# Changing a minibinder against MntR

The target is the transcriptional regulator MntR from a Spirochaetota bacterium.

Target sequence: MTQSVEDYLEAVYLLSGESEDVRVTDLSARLSVKKPSVVHALKTLTQKNFVKREHYGTVRLTTEGYAAARKIFRRHTVIKQFLISALGESEENAEKDACALEHILSNEALVKIARFGKRRTNDTR

Starting binder sequence: MLKKGKETKEEKKERREIFKLLKDSFKNQYGKKGWKKVEKKLKKVLEESFKKAKSYDDLDDRIIINKKLSREEKSFLILGVAFLEADFQ

Co-folded model of the target and the binder:
């Protein structure tokens, strides 16, 4: 099973706010994947200049990595709220579907979904 | 209107709008009782982070790296910023 490289990038971003150091073991546990899969994904992220491996086995985001991960996480939050509030999805399915959609949608679609989501929350008095 | 106070007043208005948007979204998903549990914490974090942030991208990053916030709390703060920015498109 191959998990999206973008899921790994987002995980590094979130883990950076949870601990001083982000390690392969942290990613393996967070994503419930084997360490070789994490190492493979980190090679791809390094090749894209999104992360750097540090001396003590830690992983850090580059400036480009922060920008890319921020965009992915922002998409995730907007999409998930749309699925829950506008379509009435369960939180479990909305999380799963948001994870699938967050790296596919165009910026135009994201903006329109955000605007729709904002109107939806204002209308549910 | 005096320029010397304009940017501060506009920033305060934007911060209040972000907070309103995240509050409405959080209450929609977790109800009024759920919101009461996080209200003071999220208000304080947003005020502190917004004051230091140089841009909305910087604000998002400051929220993400904040170790006092849960993933869900980060999600709703980021959502509020995203909703505000959608009005600028």
């Amino acid at each position: 099973m191959t998990q999206s490289v973008e899921d790994y990038l987002e995980a590094v971003y979130l883990l950076s706010g949870e601990s001083e150091d982000v390690r392969v073991t942290d990613l393996s546990a967070r994503l419930s994947v084997k360490k070789p899969s994490v190492v493979h994904a980190l090679k791809t992220l390094t090749q894209k200049n999104f992360v750097k491996r540090e001396h003590y086995g830690t992983v850090r985001l580059t400036t480009e990595g922060y920008a890319a991960a921020r965009k992915i996480f922002r998409r995730h939050t907007v999409i998930k709220q749309f699925l829950i509030s506008a379509l009435g999805e369960s939180e479990e399915n909305a999380e799963k579907d948001a994870c699938a959609l967050e790296h596919i949608l165009s910026n135009e679609a994201l903006v329109k979904i955000a605007r729709f989501g904002k109107r939806r929350t204002n209308d549910t008095r | 209107m005096l320029k010397k106070g304009k940017e501060t007043k506009e920033e305060k208005k934007e911060r209040r709008e972000i907070f309103k948007l995240l509050k409405d979204s959080f209450k929609n998903q977790y109800g009024k009782k759920g919101w009461k549990k996080v209200e003071k914490k999220l208000k304080k974090v947003l005020e502190e982070s917004f004051k230091k942030a140089k841009s909305y991208d910087d604000l998002d990053d400051r929220i993400i790296i904040n170790k006092k916030l849960s993933r869900e709390e980060k999600s709703f703060l980021i959502l509020g910023v995203a909703f505000l920015e959608a009005d600028f498109q």

Everything said here about binding comes from computed structures and outcomes, not from measurements.

## Serine in place of Asp61, histidine in place of Asn66

Q: How do these changes to the binder's third helix and following loop compare with the starting design, our first reference?

A: Predicted affinity falls sharply. Binder Asp61 hydrogen-bonds to target Tyr13 and forms a salt bridge with target Arg70, whereas neutral serine offers only a hydrogen bond to Arg70. His66 loses asparagine's faint contact with target Gly17. Either change could be responsible, and neither is kept.

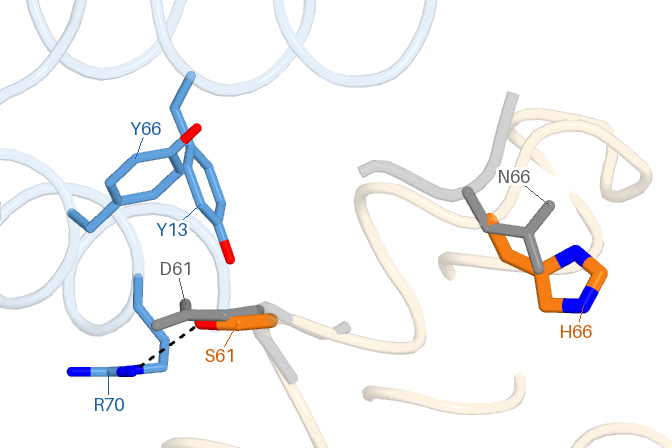
Ser61 and His66 near target Tyr13, Tyr66 and Arg70, with old side chains gray, new ones orange and target residues blue. Dashes in these pictures mark polar contacts in a single prediction; the text follows the consensus of the predictions, so the two can differ.

## Tyrosine in place of Gln29, alanine in place of Gln89

Q: What happens when a glutamine in the binder's first helix grows and its terminal glutamine shrinks?

A: This variant is far less likely to bind, by the model, and has no reliable placement. In the reference, which stays, Gln29 grazes target Gln81, Ile84 and Glu91. Gln89 rests on target Val111 and hydrogen-bonds through backbone to target Arg115. Crowding by tyrosine or lost packing with alanine might explain the result.

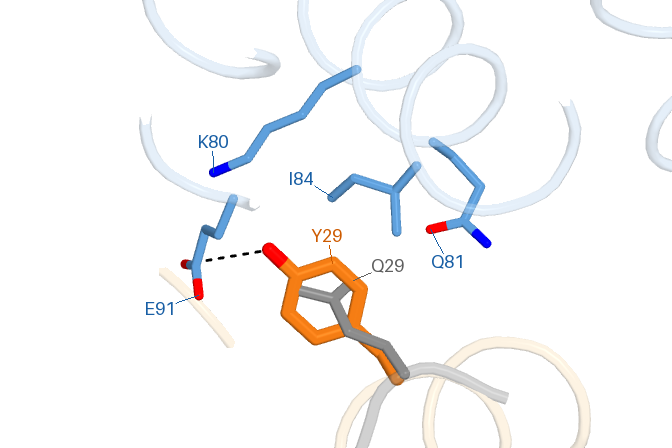
Tyrosine in place of Gln29, near target Lys80, Gln81, Ile84 and Glu91.

## Leucine in place of Asp60, proline in place of Ser75

Q: How does the binder respond to leucine in its third helix and proline in its fourth?

A: Computed binding goes down steeply, with no trustworthy pose. Leucine cannot reproduce Asp60's salt bridge to target Arg74. Ser75 only brushes target Phe73 and Thr77, but proline lacks a backbone NH and may distort the helix. Both changes are dropped.

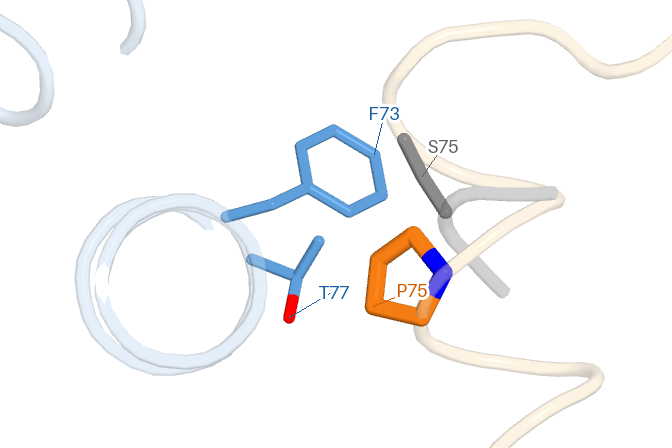
Proline in place of Ser75 near target Phe73 and Thr77, with the variant laid onto the reference pose.

## Proline in place of Phe83, glutamate in place of Asp87

Q: What follows from altering the end of the binder's fourth helix and its tail?

A: The predicted effect is negative, so the reference stands. Phe83 lies against target Ala114, Gly117 and Lys118, while proline makes no lasting contact. Position 87 switches its salt bridge from target Lys118 to target Arg74. The whole binder also shifts, making the cause hard to assign.

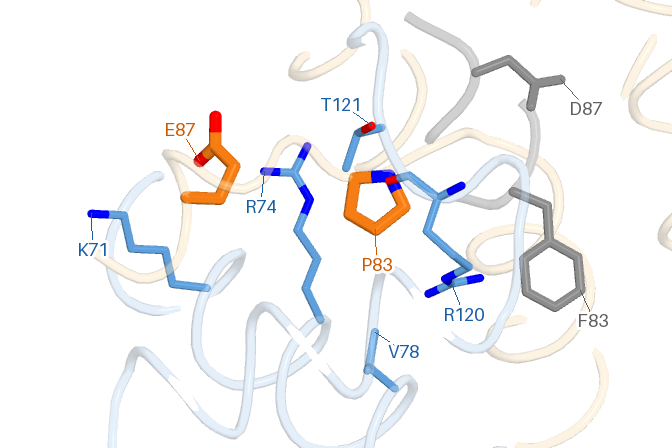
Pro83 and Glu87 near target Arg74, Val78 and Thr121, with the old binder laid onto the new pose.

## Isoleucine in place of Asp61, tyrosine in place of Lys67

Q: What if two charges, in the binder's third helix and the next loop, give way to uncharged groups?

A: Predicted affinity is about level, and the reference stays. Asp61's bonds to target Tyr13 and Arg70 disappear, as does Lys67's contact with target Ser19. Neither replacement touches the target consistently. Because the binder docks differently, this says little about what the original pose needs.

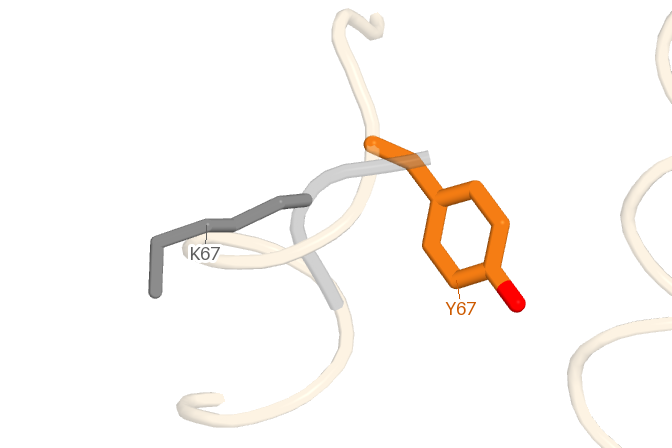
Tyrosine in place of Lys67, with the old binder laid onto the new pose and no target residue close enough to draw.

## Glutamate in place of Asp60, asparagine in place of Ile64

Q: How does a longer acid fare alongside a polar amide in the binder's third helix?

A: The modelled interface deteriorates greatly, and the variant is discarded. Glu60 preserves the salt bridge to target Arg74. Ile64 packs against target Tyr13 and Phe73, but asparagine loses Phe73 while hydrogen-bonding to Tyr13's backbone. This aromatic patch probably prefers a nonpolar partner, although the pairing prevents a firm conclusion.

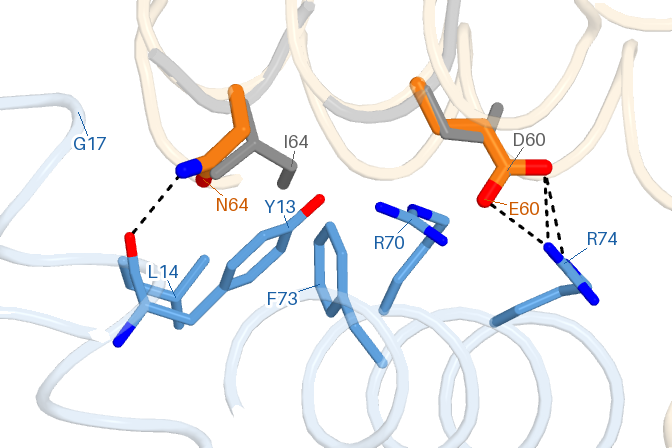
Glu60 and Asn64 near target Tyr13, Arg70, Phe73 and Arg74.

## Leucine in place of Ile65

Q: Does moving a side-chain branch at the end of the binder's third helix matter?

A: Computed binding goes up, and this variant becomes the reference. Isoleucine only skims target Gly17 and Tyr66, whereas leucine settles against target Ser16 and Tyr66. Binder Asp61 also gains packing on target Tyr66 and Arg70, though Asp57 loses its salt bridge to target Arg74. Branching farther from the backbone may suit both this surface and the helix.

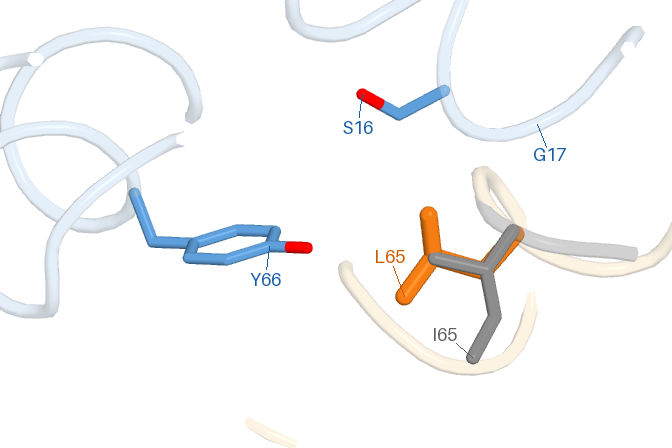
Leucine in place of Ile65, near target Ser16, Gly17 and Tyr66.

## Methionine in place of Lys20, leucine in place of Phe83

Q: What do these nonpolar replacements in the binder's first and fourth helices do?

A: The predicted effect is neutral, and neither is kept. Met20 gives up lysine's hydrogen bond to target Asn122 and just reaches target Thr121. Leu83 retains target Ala114 but loses Gly117 and Lys118. New contacts elsewhere, including Asp57's restored salt bridge to target Arg74, may compensate.

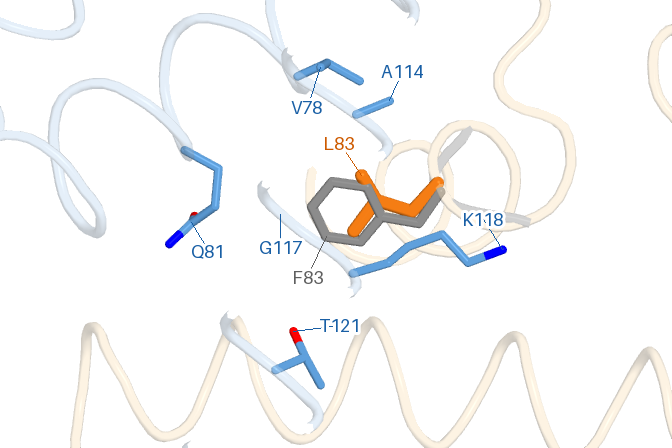
Leucine in place of Phe83, near target Ala114, Gly117 and Lys118.

## Histidine in place of Tyr56, leucine in place of Ala82

Q: What comes of a smaller ring in the binder's third helix and a larger side chain in its fourth?

A: Predicted affinity falls a long way, and no dependable pose emerges. In the reference, which remains, both residues lightly touch target Arg74, and Ala82 also grazes target Val78. There may be too little room for leucine, but histidine's part is unknown.

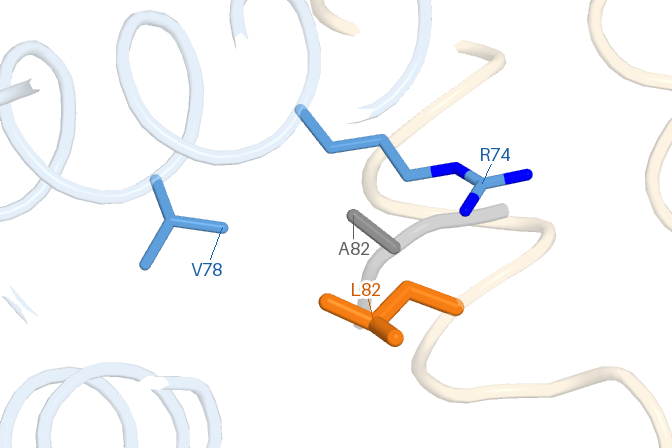
Leucine in place of Ala82, near target Arg74 and Val78.

## Glutamate in place of Asp61, glutamine in place of Ile64

Q: How do two longer polar side chains fare in the binder's third helix?

A: By the model, this variant is much less likely to bind, and its placement is uncertain. Glutamate keeps Asp61's charge but may fit differently around target Tyr13, Tyr66 and Arg70. Glutamine, like asparagine earlier, puts an amide where isoleucine meets target Tyr13 and Phe73, a plausible mismatch. The reference stays.

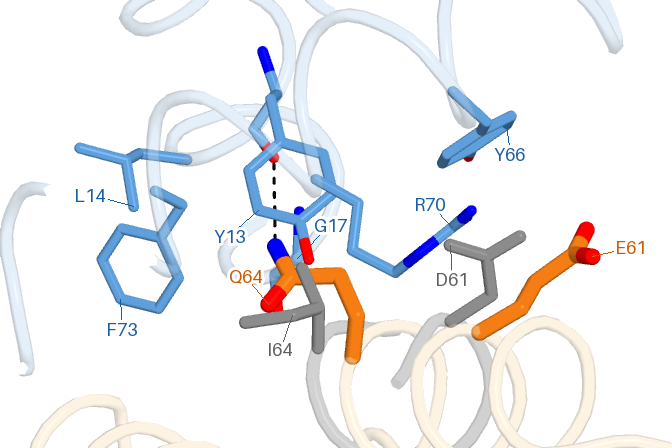
Glu61 and Gln64 near target Tyr13, Tyr66, Arg70 and Phe73.

## Phenylalanine in place of Asp24, methionine in place of Phe83

Q: What happens when the binder's first helix gains a ring and its fourth loses one?

A: The modelled interface improves, and both changes enter the reference. Asp24 touches only target Thr121, while phenylalanine spreads across target Arg120, Thr121 and Thr124. Flexible Met83 keeps target Gly117 and Lys118 but lets go of Ala114. The broader packing at 24 is a possible explanation, though neither change is tested alone.

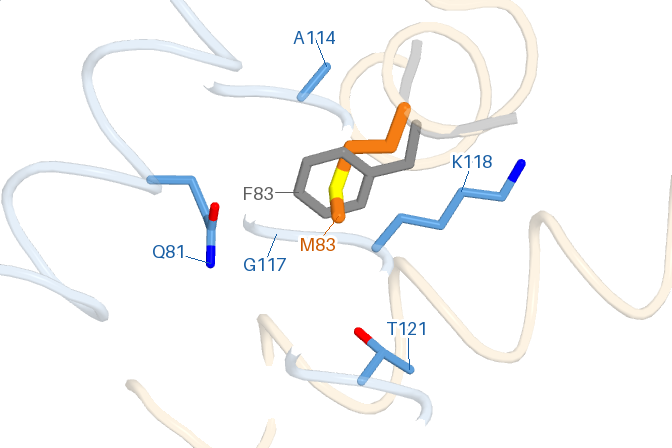
Methionine in place of Phe83, near target Ala114, Gly117 and Lys118.

## Glutamate in place of Asp60, valine in place of Ile64

Q: How does the binder's third helix take a longer acid with a smaller hydrophobic residue?

A: Computed binding holds about steady, so the reference is retained. Glu60 still pairs with target Arg74. Valine loses target Leu14 but keeps Tyr13 and Phe73. Since glutamate is tolerated here, asparagine looks the likelier cause of the earlier Glu60 variant's decline.

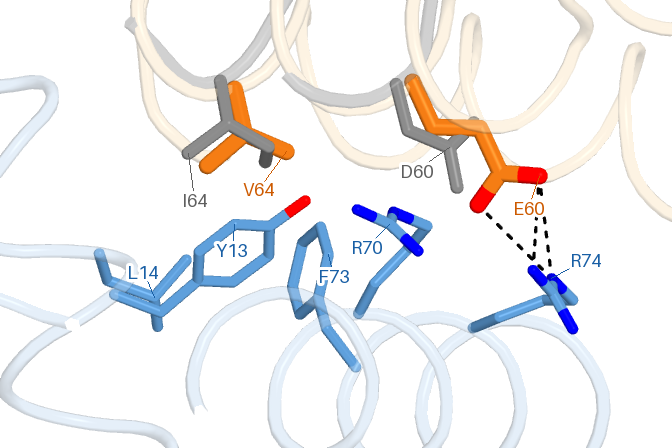
Glu60 and Val64 near target Tyr13, Leu14, Phe73 and Arg74.

## Tyrosine in place of Phe24, aspartate in place of Ser75

Q: What does adding a hydroxyl to the binder's first helix and an acid to its fourth do?

A: Predicted affinity falls, and both are set aside. Tyr24 keeps the ring's packing and adds a hydrogen bond to target Thr124, while Asp75 gains one to target Thr77. However, binder Lys20 loses target Thr121 and Asn122. New hydrogen bonds may not repay the cost of removing water from polar groups.

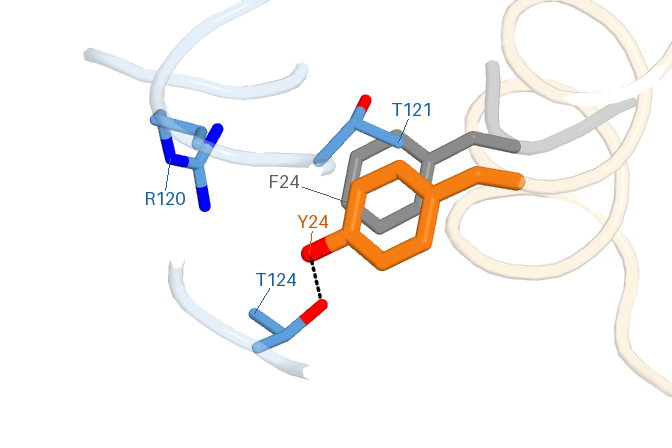
Tyrosine in place of Phe24, near target Arg120, Thr121 and Thr124.

## Valine in place of Leu42

Q: Does shortening a side chain in the binder's second helix make a difference?

A: The modelled interface is essentially unchanged. Neither residue has lasting contact with the target, which probably explains the indifference. The reference keeps leucine.

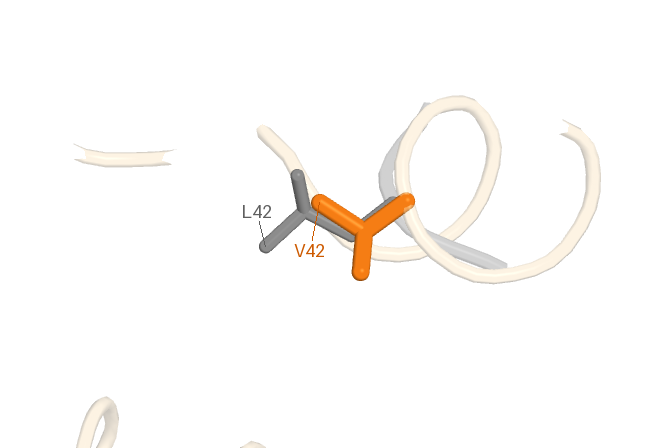
Valine in place of Leu42, with no target residue close enough to draw.

## Tyrosine in place of Ser25, glutamate in place of Ser75

Q: What follows when serines in the binder's first and fourth helices both grow?

A: The predicted effect is positive, giving a new reference. Ser25 touches target Gln81, whereas tyrosine reaches target Ser85, Gly117 and Thr121 and hydrogen-bonds to Gly117's backbone. Glu75 packs against target Phe73 and Thr77 and forms a salt bridge with target Lys80, despite the like charge of target Glu95 nearby. Its length may permit a pairing that aspartate misses, but the two changes cannot be credited separately.

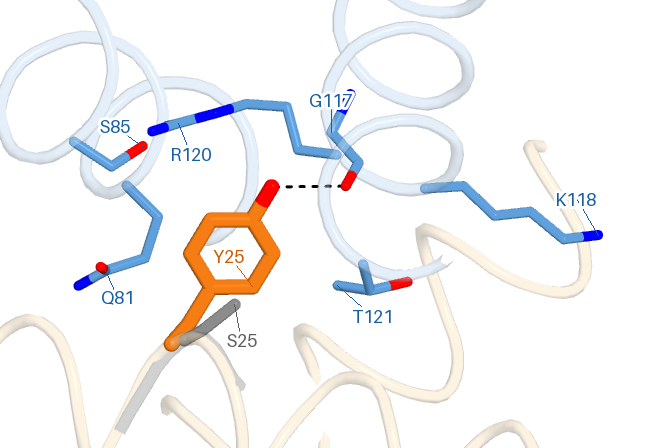
Tyrosine in place of Ser25, near target Gln81, Ser85, Gly117 and Thr121.

## Tyrosine in place of Arg71

Q: What if a ring replaces a positive charge early in the binder's fourth helix?

A: Predicted affinity hardly moves, and arginine stays. Arg71 touches target Leu14 and pairs with target Glu95, but sits near the like-charged target Arg30. Tyrosine keeps Leu14, adds target Phe73 and hydrogen-bonds to target His76 and Glu95. These contacts and the relieved repulsion may balance the lost salt bridge.

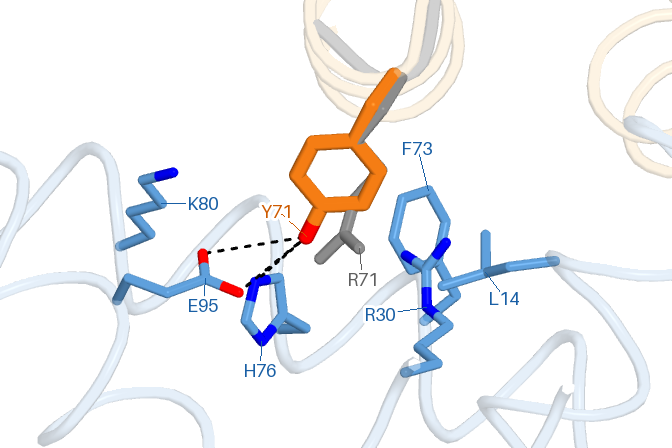
Tyrosine in place of Arg71, near target Leu14, Arg30, Phe73, His76 and Glu95.

## Alanine in place of Leu79

Q: What is the effect of trimming a side chain midway along the binder's fourth helix?

A: The variant is about as likely to bind, by the model, and the reference stands. Leucine covers target Thr77, Val78 and Gln81, while alanine reaches only Thr77. The contacts do not explain why this costs so little.

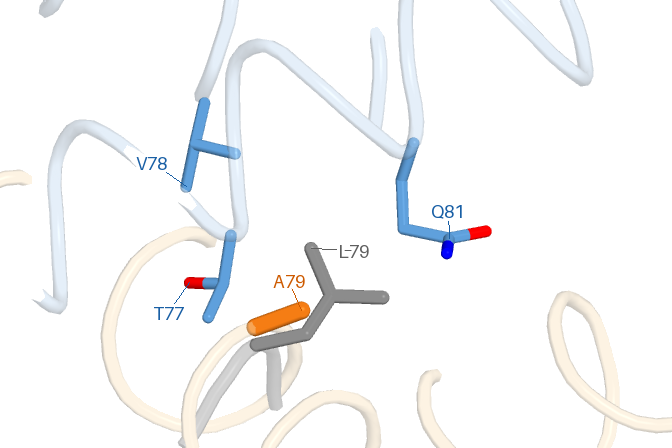
Alanine in place of Leu79, near target Thr77, Val78 and Gln81.

## Valine in place of Ile64, tyrosine in place of Leu65

Q: What happens when one residue in the binder's third helix shrinks and its neighbour grows?

A: Computed binding stays much the same, so neither is adopted. Valine retains target Tyr13, Leu14 and Phe73. Tyr65 adds target Tyr13 and Gly17 to leucine's contacts and hydrogen-bonds to target Tyr66. Losses elsewhere, including binder Asp61's packing on Tyr66, may offset this.

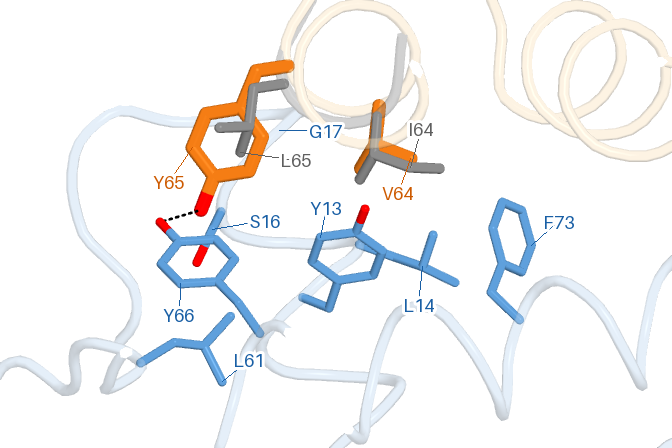
Val64 and Tyr65 near target Tyr13, Ser16, Gly17, Tyr66 and Phe73.

## Valine in place of Ile64

Q: How does this change in the binder's third helix behave alone?

A: The predicted effect is neutral, and isoleucine remains. Valine still meets target Tyr13, Leu14 and Phe73, suggesting that either branched hydrophobic residue serves this patch.

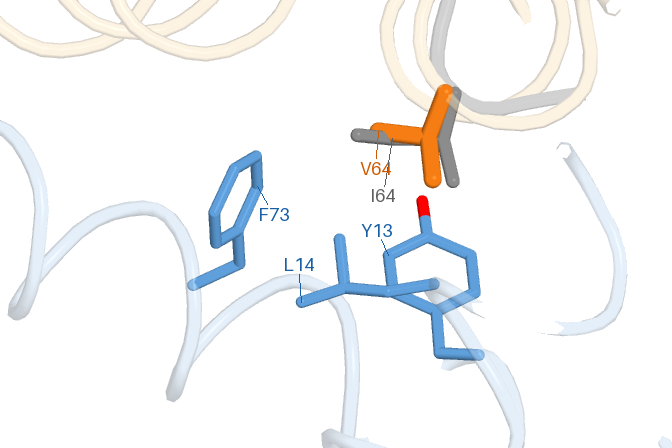
Valine in place of Ile64, near target Tyr13, Leu14 and Phe73.

## The final design

The best design carries Phe24, Tyr25, Leu65, Glu75 and Met83. Its predicted affinity rises far above that of the start, and its interface is modelled with confidence.

Final binder sequence: MLKKGKETKEEKKERREIFKLLKFYFKNQYGKKGWKKVEKKLKKVLEESFKKAKSYDDLDDRIILNKKLSREEKEFLILGVAMLEADFQ

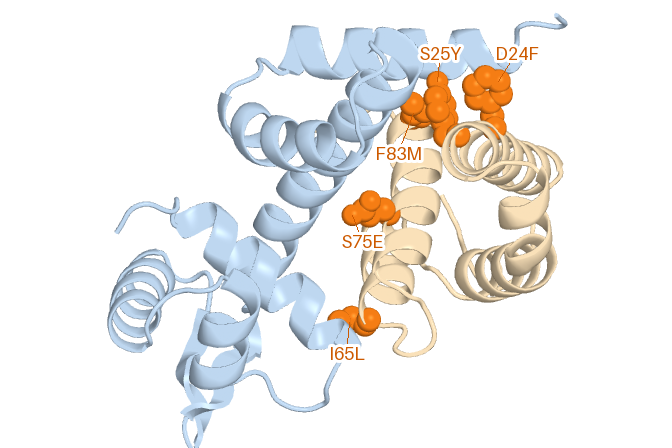
The final complex, with the target pale blue, the binder pale orange and side chains that differ from the start as orange spheres.

## What this target wants from a binder

The predictions favor a branched hydrophobic residue at binder position 64, against target Tyr13, Leu14 and Phe73. Beside it, leucine at 65 is the only gain traced to a single change. In this pose, binder acids at 57, 60 and 61 meet target Arg70 and Arg74, while binder Ile78 and Phe88 supply packing around Arg74.

Favored in pairs are binder Phe24 with Met83, and Tyr25 with Glu75. The rings and methionine cover the target's helix from Ala114 to Thr121, and the long acid reaches target Lys80. Binder positions 42, 71 and 79 tolerate the replacements tried.

The predictions argue against amides at binder position 64, proline in the fourth helix, extra bulk at 82 and loss of the acid at 60, though each warning comes from paired changes. Additional hydrogen bonds alone do not reliably raise predicted affinity.